Mutating a minibinder against a Terrabacteria methyltransferase

The target was a methyltransferase from the Terrabacteria group, possibly a single domain of it.

Target sequence: MNNKVCVDLIVPSVEERYNVFIPVNKKTIEIIFLLNKAINDMTDGNFLISEHLSLINADTGAIYNVDNTFLENKILNGTKLILL

Starting minibinder: DFLDEDTGNPEFGQKIRRLLKGIEPKLRKKLIKEYKKFIKKIKEEGEEEEDEEELGIRESKEQEFLRSLVKKYARSPSAKPKEKNANRPFIYLN

The two are predicted to dock like this:
Amino acid sequence: MNNKVCVDLIVPSVEERYNVFIPVNKKTIEIIFLLNKAINDMTDGNFLISEHLSLINADTGAIYNVDNTFLENKILNGTKLILL
Amino acid sequence: DFLDEDTGNPEFGQKIRRLLKGIEPKLRKKLIKEYKKFIKKIKEEGEEEEDEEELGIRESKEQEFLRSLVKKYARSPSAKPKEKNANRPFIYLN
Repeated sequence: MNNKVCVDLIVPSVEERYNVFIPVNKKTIEIIFLLNKAINDMTDGNFLISEHLSLINADTGAIYNVDNTFLENKILNGTKLILL
Repeated sequence: DFLDEDTGNPEFGQKIRRLLKGIEPKLRKKLIKEYKKFIKKIKEEGEEEEDEEELGIRESKEQEFLRSLVKKYARSPSAKPKEKNANRPFIYLN
């Protein structure tokens, strides 16, 4: 079983889109925390770190449960996500 | 600022602001009007005494409105990649 997925992450607040390799056994809230730090760094501080962000399926609009792992949320390779 | 003055849920307002920032002007203007109508309706409903069930209903309506906007954003030109996949930035999480 592959322990990572590659997702297509859209970040409207900084108008950027990333390929993200994510370990499937981390909780979504942990992934969001790591994304906050990485994107803030890559944008030289233009992305504002927030504790209230969500990951949203770009095709369905579903908001993922932050207490679930990516595996439990059934997020597959190539899934389009929006960070809000 | 059009988004945040009178909402009782600042997290919701912040998500709307972040989404609209990434949207082209024509669609953004239309969606701002829809948001203002939604907020006006929510404020009118909030004139009654609120309990836990009514608060849960409000949060469900907010999520539904956000879901609708996300779908409109995702189909817009603003959600298309700027570059081909080979040039898109990568993030590696451990």

All structures and binding effects here were computed, not measured, and could be mistaken.

The first round combined K15Y and K82R, which were predicted to make the binder bind far worse. The binder's Lys15 had hydrogen-bonded to the target's Ser54 and to the backbone of His52 and Leu84. Tyrosine kept the Ser54 bond but lost those to the backbone, and lay against the target's Ile63 instead of Leu84. Arg82 traded a bond to the target's Glu15 backbone for a salt bridge with Glu16. The starting sequence remained the working design.

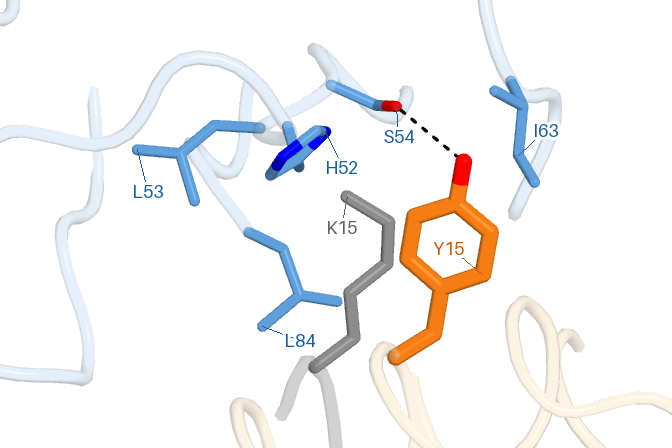
K15Y near the target's His52, Ser54, Ile63 and Leu84, with the old side chain in gray, the new one in orange and target residues in blue. Each close-up shows one of several predicted models, with close polar atoms joined by dashes; only those that persist from model to model count as bonds in the text.

With K15S and A79G, the predicted hold on the target loosened greatly, and the binder could not be placed reliably. Serine is probably too short to reach the partners of lysine. Glycine could in principle keep Ala79's backbone bond to the target's Arg17, but would make the loop more flexible.

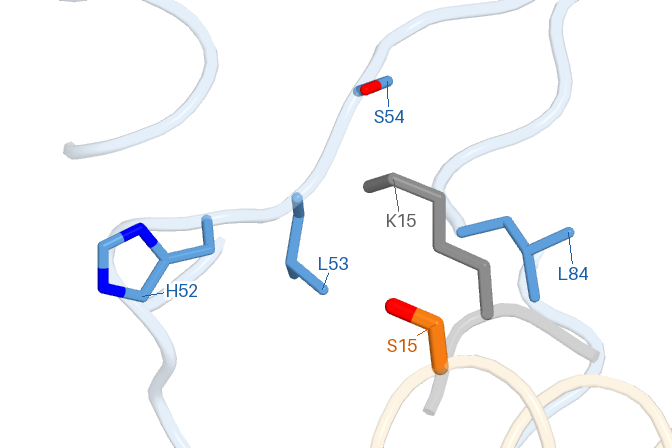
K15S beside the target's His52, Ser54 and Leu84.

I39V with R88Y was likely an improvement, and both entered the working design. The binder's residue 39 had no lasting target contact in either form. Arg88 had formed a salt bridge with the target's Asp8, but sat close to the like charge of its Arg17. Tyrosine gave up the bridge, rested against Arg17 and bonded to the target's Asn19 through its backbone. Relief of repulsion is a plausible explanation, though the mutations were not tested separately.

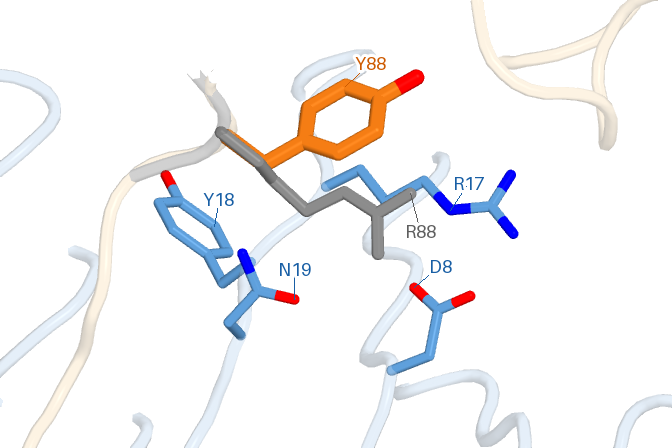
R88Y among the target's Asp8, Arg17, Tyr18 and Asn19.

L19N and A79F made the modelled binding far weaker, leaving no trustworthy pose. The binder's Leu19 had covered the target's Leu84, a hydrophobic contact for which a polar amide is poorly suited. Phenylalanine also brought considerable bulk to the loop near the target's Arg17, so either mutation could have been responsible.

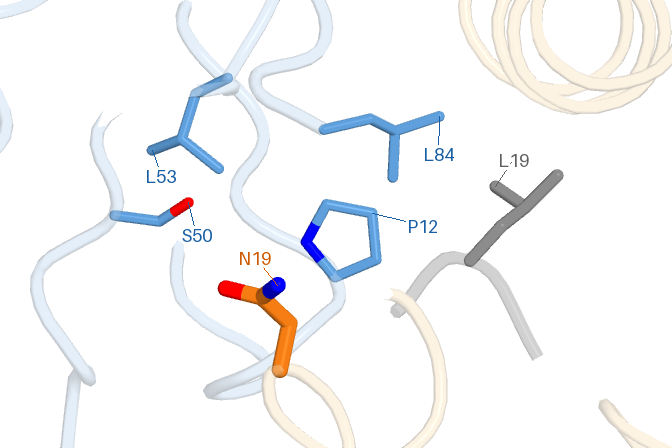
L19N laid onto the earlier pose, near the target's Pro12, Leu53 and Leu84.

With K15R, K71N and F90Y, the computed grip slackened sharply. Arginine preserved the charge, the bond to the target's Ser54 and the contact with Leu84, but not the backbone bonds, suggesting that charge alone does not replace lysine's compact amino group. Asn71 left the target's Thr60 and only grazed Asp59. Tyr90 lay against the target's Asn19 and Phe21, as phenylalanine had.

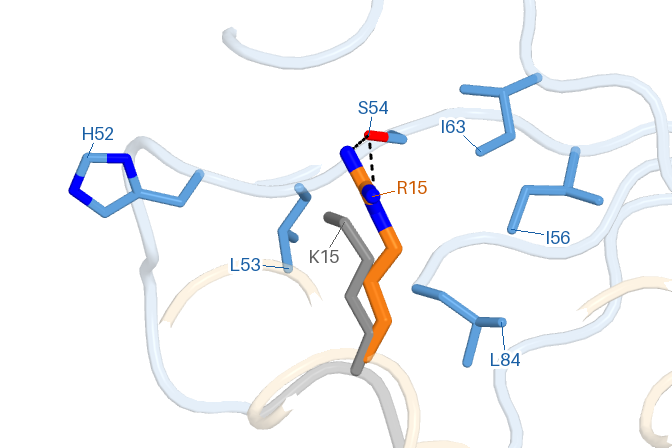
K15R with the target's His52, Ser54 and Leu84.

K15Y, now paired with K80Q, was likely a large setback. The binder's residue 80 merely brushed the target's Arg17 before and after. Tyr15 reached the target's Ser54 and Leu84 but again missed the backbone bonds, and as in the first round the binder's Glu11 let go of the target's His52. The repetition pointed to position 15 as the probable cause.

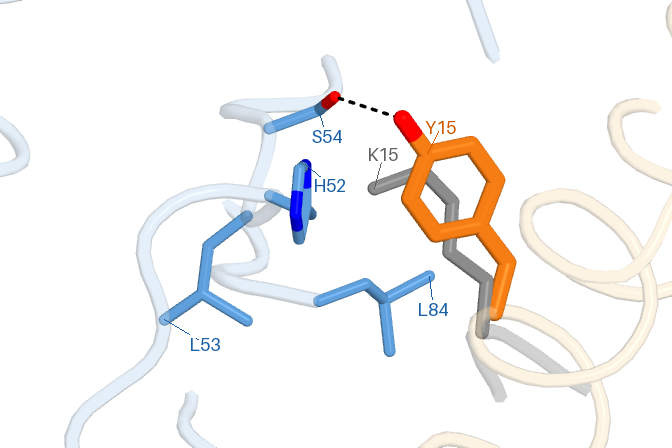
K15Y alongside the target's His52, Leu53, Ser54 and Leu84.

L66R and A79V were predicted to make the binder bind much less well, and its placement became uncertain. Leu66, on the binder's third helix, had sat at the edge of the target's Ile56, Ile63 and Leu84, an unwelcoming neighbourhood for a charge. Valine's branching may also have constrained the loop at 79.

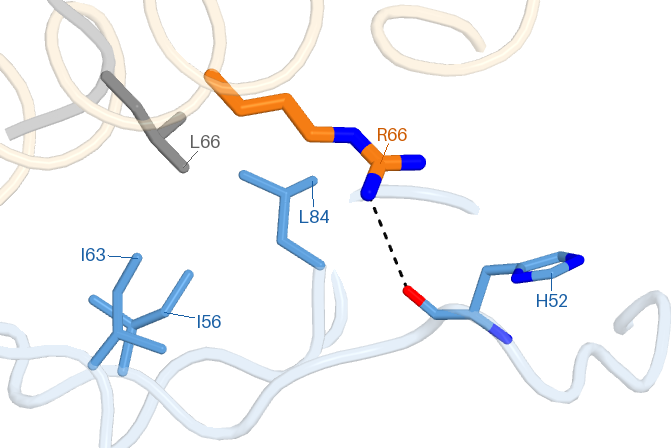
L66R near the target's Ile56, Ile63 and Leu84.

With K15F and N94V, the predicted hold was far looser, and no dependable complex emerged. Phenylalanine has no side-chain donor for any of the hydrogen bonds Lys15 had made. The binder's terminal Asn94 had only skimmed the target's Lys4, Pro23 and Lys26, so position 15 seemed the likelier culprit.

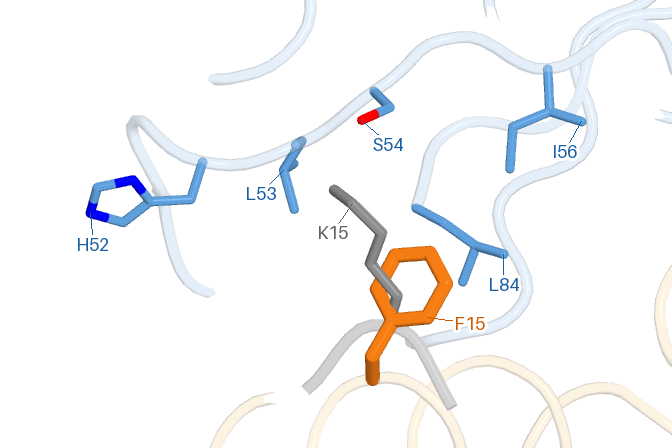
K15F facing the target's His52, Ser54 and Leu84.

L19M with Y88H was a major setback in the prediction, despite modest changes in contacts. Methionine still covered the target's Leu84. Histidine stayed against the target's Arg17 but lost the backbone bond to Asn19, and the binder's Gly22 lost a backbone bond to the target's Pro12. These losses did not clearly account for the size of the drop.

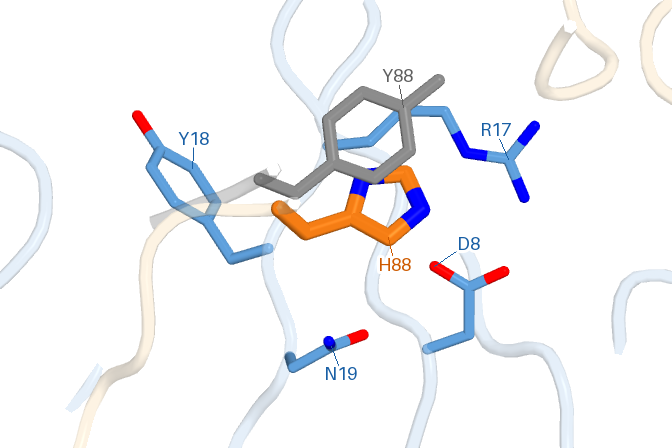
Y88H beside the target's Asp8, Arg17, Tyr18 and Asn19.

K15V, K82H and Y92R made the expected binding far poorer, with no settled pose. Valine could not supply lysine's hydrogen bonds, and arginine removed the binder's aromatic ring from the target's Phe21. The binder's Lys82 had no persistent contact to lose in the working design.

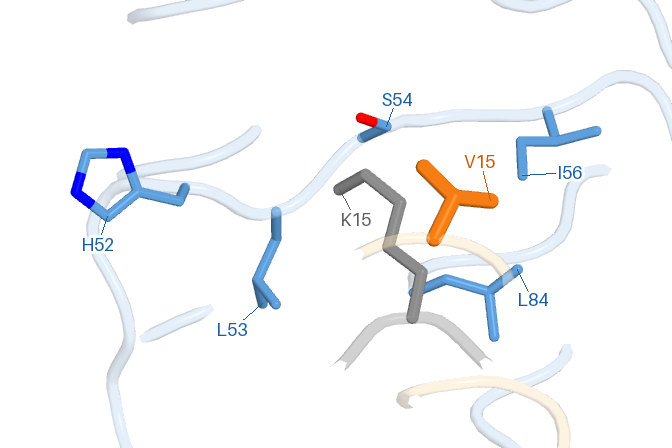
K15V near the target's His52, Ser54 and Leu84.

With E11Y, L19Y and Y88D, the modelled hold weakened drastically, and the binder's position was left unresolved. The binder's Glu11 had bonded to the target's His52, Leu19 had met Leu84, and Tyr88 had leaned on Arg17. Aspartate might seem a natural partner for that arginine, but the target's acidic Asp8 was also nearby. The blame could not be apportioned.

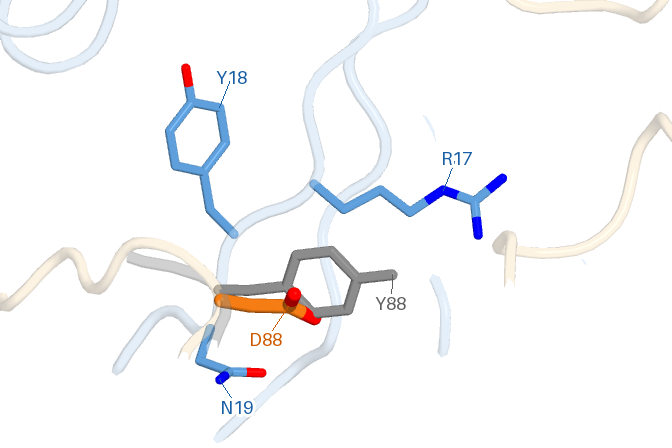
Y88D with the target's Arg17, Tyr18 and Asn19.

Q63F, A74T and Y92I were likely a severe setback, giving no credible arrangement of the two chains. The binder's Gln63 and Ala74 had been in only glancing contact with the target's Ile63 and Ala58, respectively, while Tyr92 had rested on Phe21. Larger side chains on the helix or loss of the ring could have mattered, but there were no new contacts to judge from.

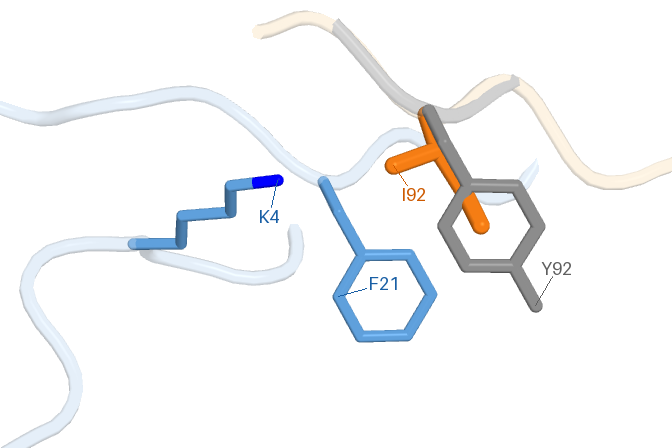
Y92I near the target's Lys4 and Phe21.

G56K, Q63E and P77L were predicted to make the binder bind better, and all were carried forward. Pro77 had made no sustained contact, whereas leucine reached a hydrophobic patch formed by the target's Ile10, Pro12 and Ile82. Glu63 settled against the target's Ile63, and Lys56 stayed clear of the interface. The binder's Leu66 also closed onto the target's Ile56 and Leu84, and Val70 onto Ile82. Better nonpolar packing apparently outweighed the loss of hydrogen bonds from the binder's Glu11 and Gly22.

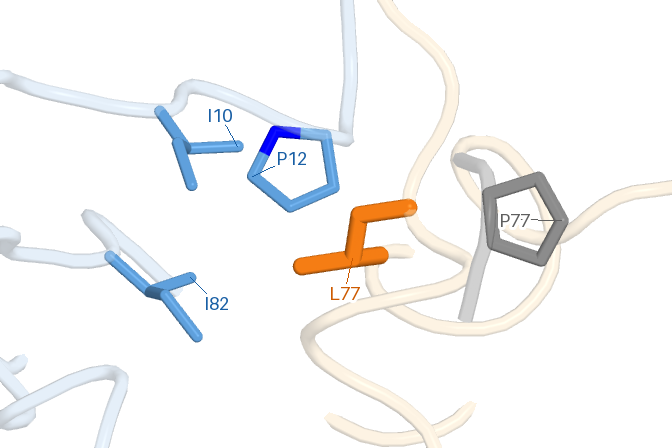
P77L at the target's Ile10, Pro12 and Ile82, with the old binder laid onto the new pose.

With E59R and L77P, the predicted hold loosened. The binder's residue 59 had no regular target contact either way, so this came close to testing the leucine alone. Restoring proline gave up its hydrophobic contacts and undid the gains at the binder's Leu66 and Val70, although Tyr73 returned to the target's Ile10 and Pro12. This supported Leu77 as a main contributor to the previous round's gain.

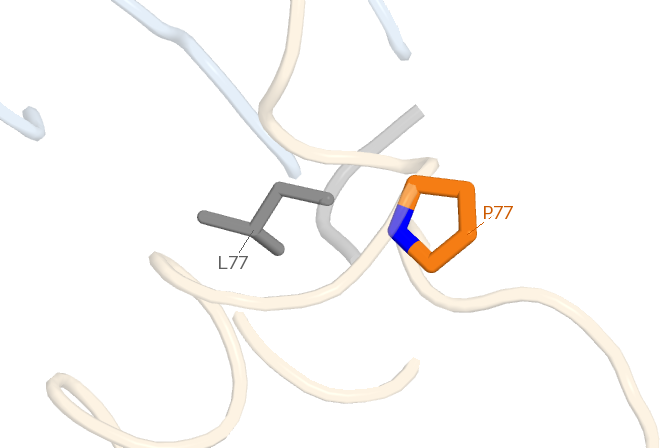
L77P with the old binder laid onto the new pose and no target residue close enough to draw.

K15P, K21Y and L66M together were likely a large step backward. The pose shifted, and Pro15, which has no donor and tends to disrupt helices, was left against the target's Ile63. Tyr21 lost lysine's hold on the target's Ser13, while Met66 lost Ile56 and Leu84. The binder's Arg18 also came away from the target's Leu53 and Leu84.

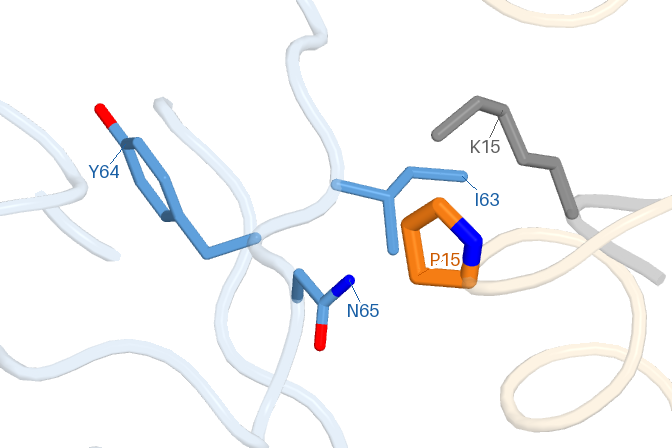
K15P near the target's Ile63, Tyr64 and Asn65, with the old binder laid onto the new pose.

P89S and I91S made the computed binding far worse. The binder's Pro89 and Ile91 had paired backbone to backbone with the target's strand at Asn19 and Phe21, with Ile91 nestled among Tyr18, Val20 and Met42. With serines the pose moved and that pairing vanished; Ser89 met the target's Phe21, and Ser91 hardly reached Lys4. Serine can make the same backbone bonds, so the original side chains presumably held the strand in register.

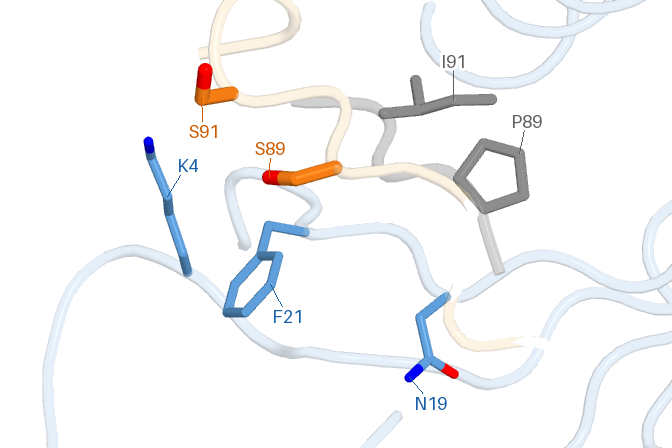
P89S and I91S near the target's Lys4, Asn19 and Phe21, with the old binder laid onto the new pose.

With K21Q and A79S, the modelled grip weakened. Glutamine remained against the target's Ser13 but lost lysine's hydrogen bond to its backbone. Ser79 gave up alanine's faint contacts with the target's Glu15, Glu16 and Arg17. The binder's Leu66, Val70 and Leu77 each lost some hydrophobic contact too, which may have added to the cost.

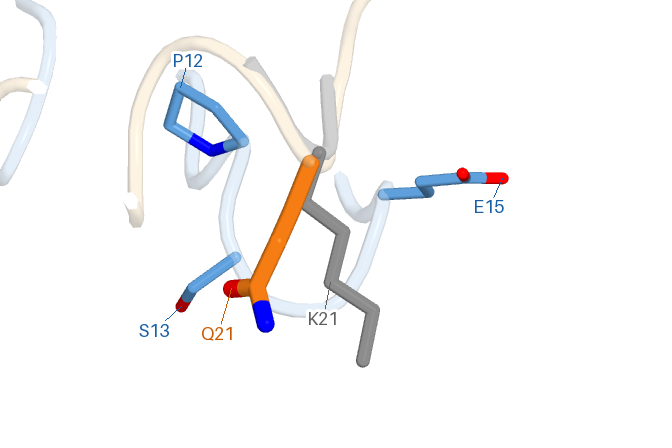
K21Q beside the target's Pro12, Ser13 and Glu15.

G22M with Y92V was likely a setback. Methionine reached the target's Ile10, Pro12 and Glu15, much more than glycine had managed, but the binder's Leu77 lost Pro12 and its Arg18 lost the target's Leu53. Methionine may have been competing for a patch already occupied. Val92 still met the target's Phe21, though with a smaller side chain than tyrosine.

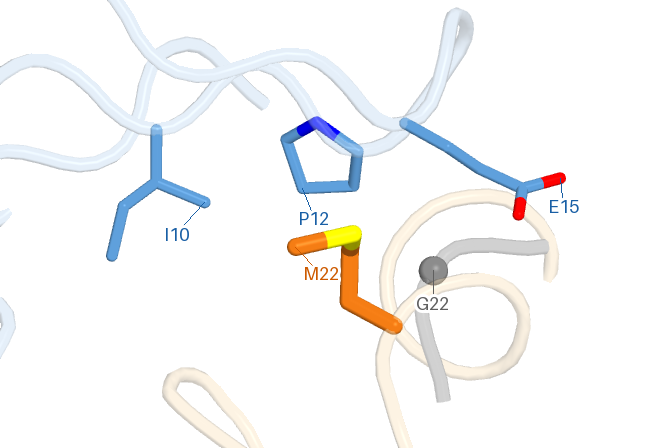
G22M against the target's Ile10, Pro12 and Glu15.

V70F and Y88Q were predicted to make the binder bind far worse. Phenylalanine met the same target residues as valine, Ile56, Ala58, Gly61 and Ile82, but the binder's Leu66 lost the target's Leu84 and Lys71 lost Thr60, as though the ring had wedged the helix outward. Gln88 added hydrogen bonds to the target's Asp8, Tyr18 and Asn19. A richer set of bonds did not guarantee a better prediction, perhaps because polar groups must shed water to form them.

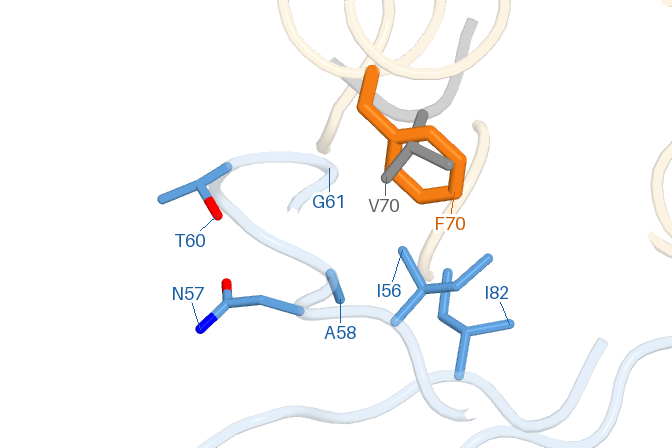
V70F among the target's Ile56, Ala58, Gly61 and Ile82.

The best design overall came from the thirteenth round and carried I39V, G56K, Q63E, P77L and R88Y. It was predicted to bind far better than the start, with a confidently modelled interface.

Final sequence: DFLDEDTGNPEFGQKIRRLLKGIEPKLRKKLIKEYKKFVKKIKEEGEEEEDEEELKIRESKEEEFLRSLVKKYARSLSAKPKEKNANYPFIYLN

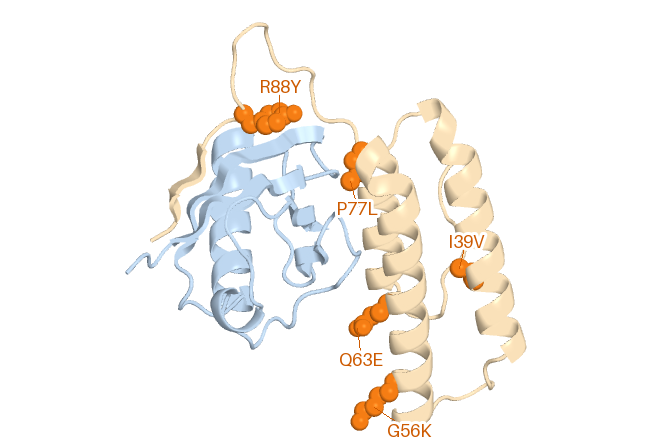
The final complex, with the target in pale blue, the binder in pale orange and side chains that differ from the start as orange spheres.

On the binder's first helix, the predictions favored lysine at 15, bonding to the target's Ser54 and the backbone of His52 and Leu84. Every variant that replaced it fared far worse, although each carried other mutations. They also favored keeping Leu19 over the target's Leu84 and Lys21 at the Ser13 backbone. On the third helix and the following loop, they favored moderately sized aliphatic side chains: Leu66 against the target's Ile56 and Leu84, Val70 against Ile56 and Ile82, and Leu77 on Ile10, Pro12 and Ile82.

At the binder's C-terminal end, the predictions favored tyrosine at 88 beside the target's Arg17, followed by a strand paired with the target's Asn19 and Phe21. The best design kept Pro89, aromatic rings at 90 and 92 against Phe21, and hydrophobic anchors at Ile91 and Leu93, the latter meeting the target's Val20, Ile31, Leu34 and Leu35. With the caution that mutations always came in groups, the predictions argued against small polar residues at 89 and 91, a charge at 66, extra bulk at 22 or 70, and replacing Ala79.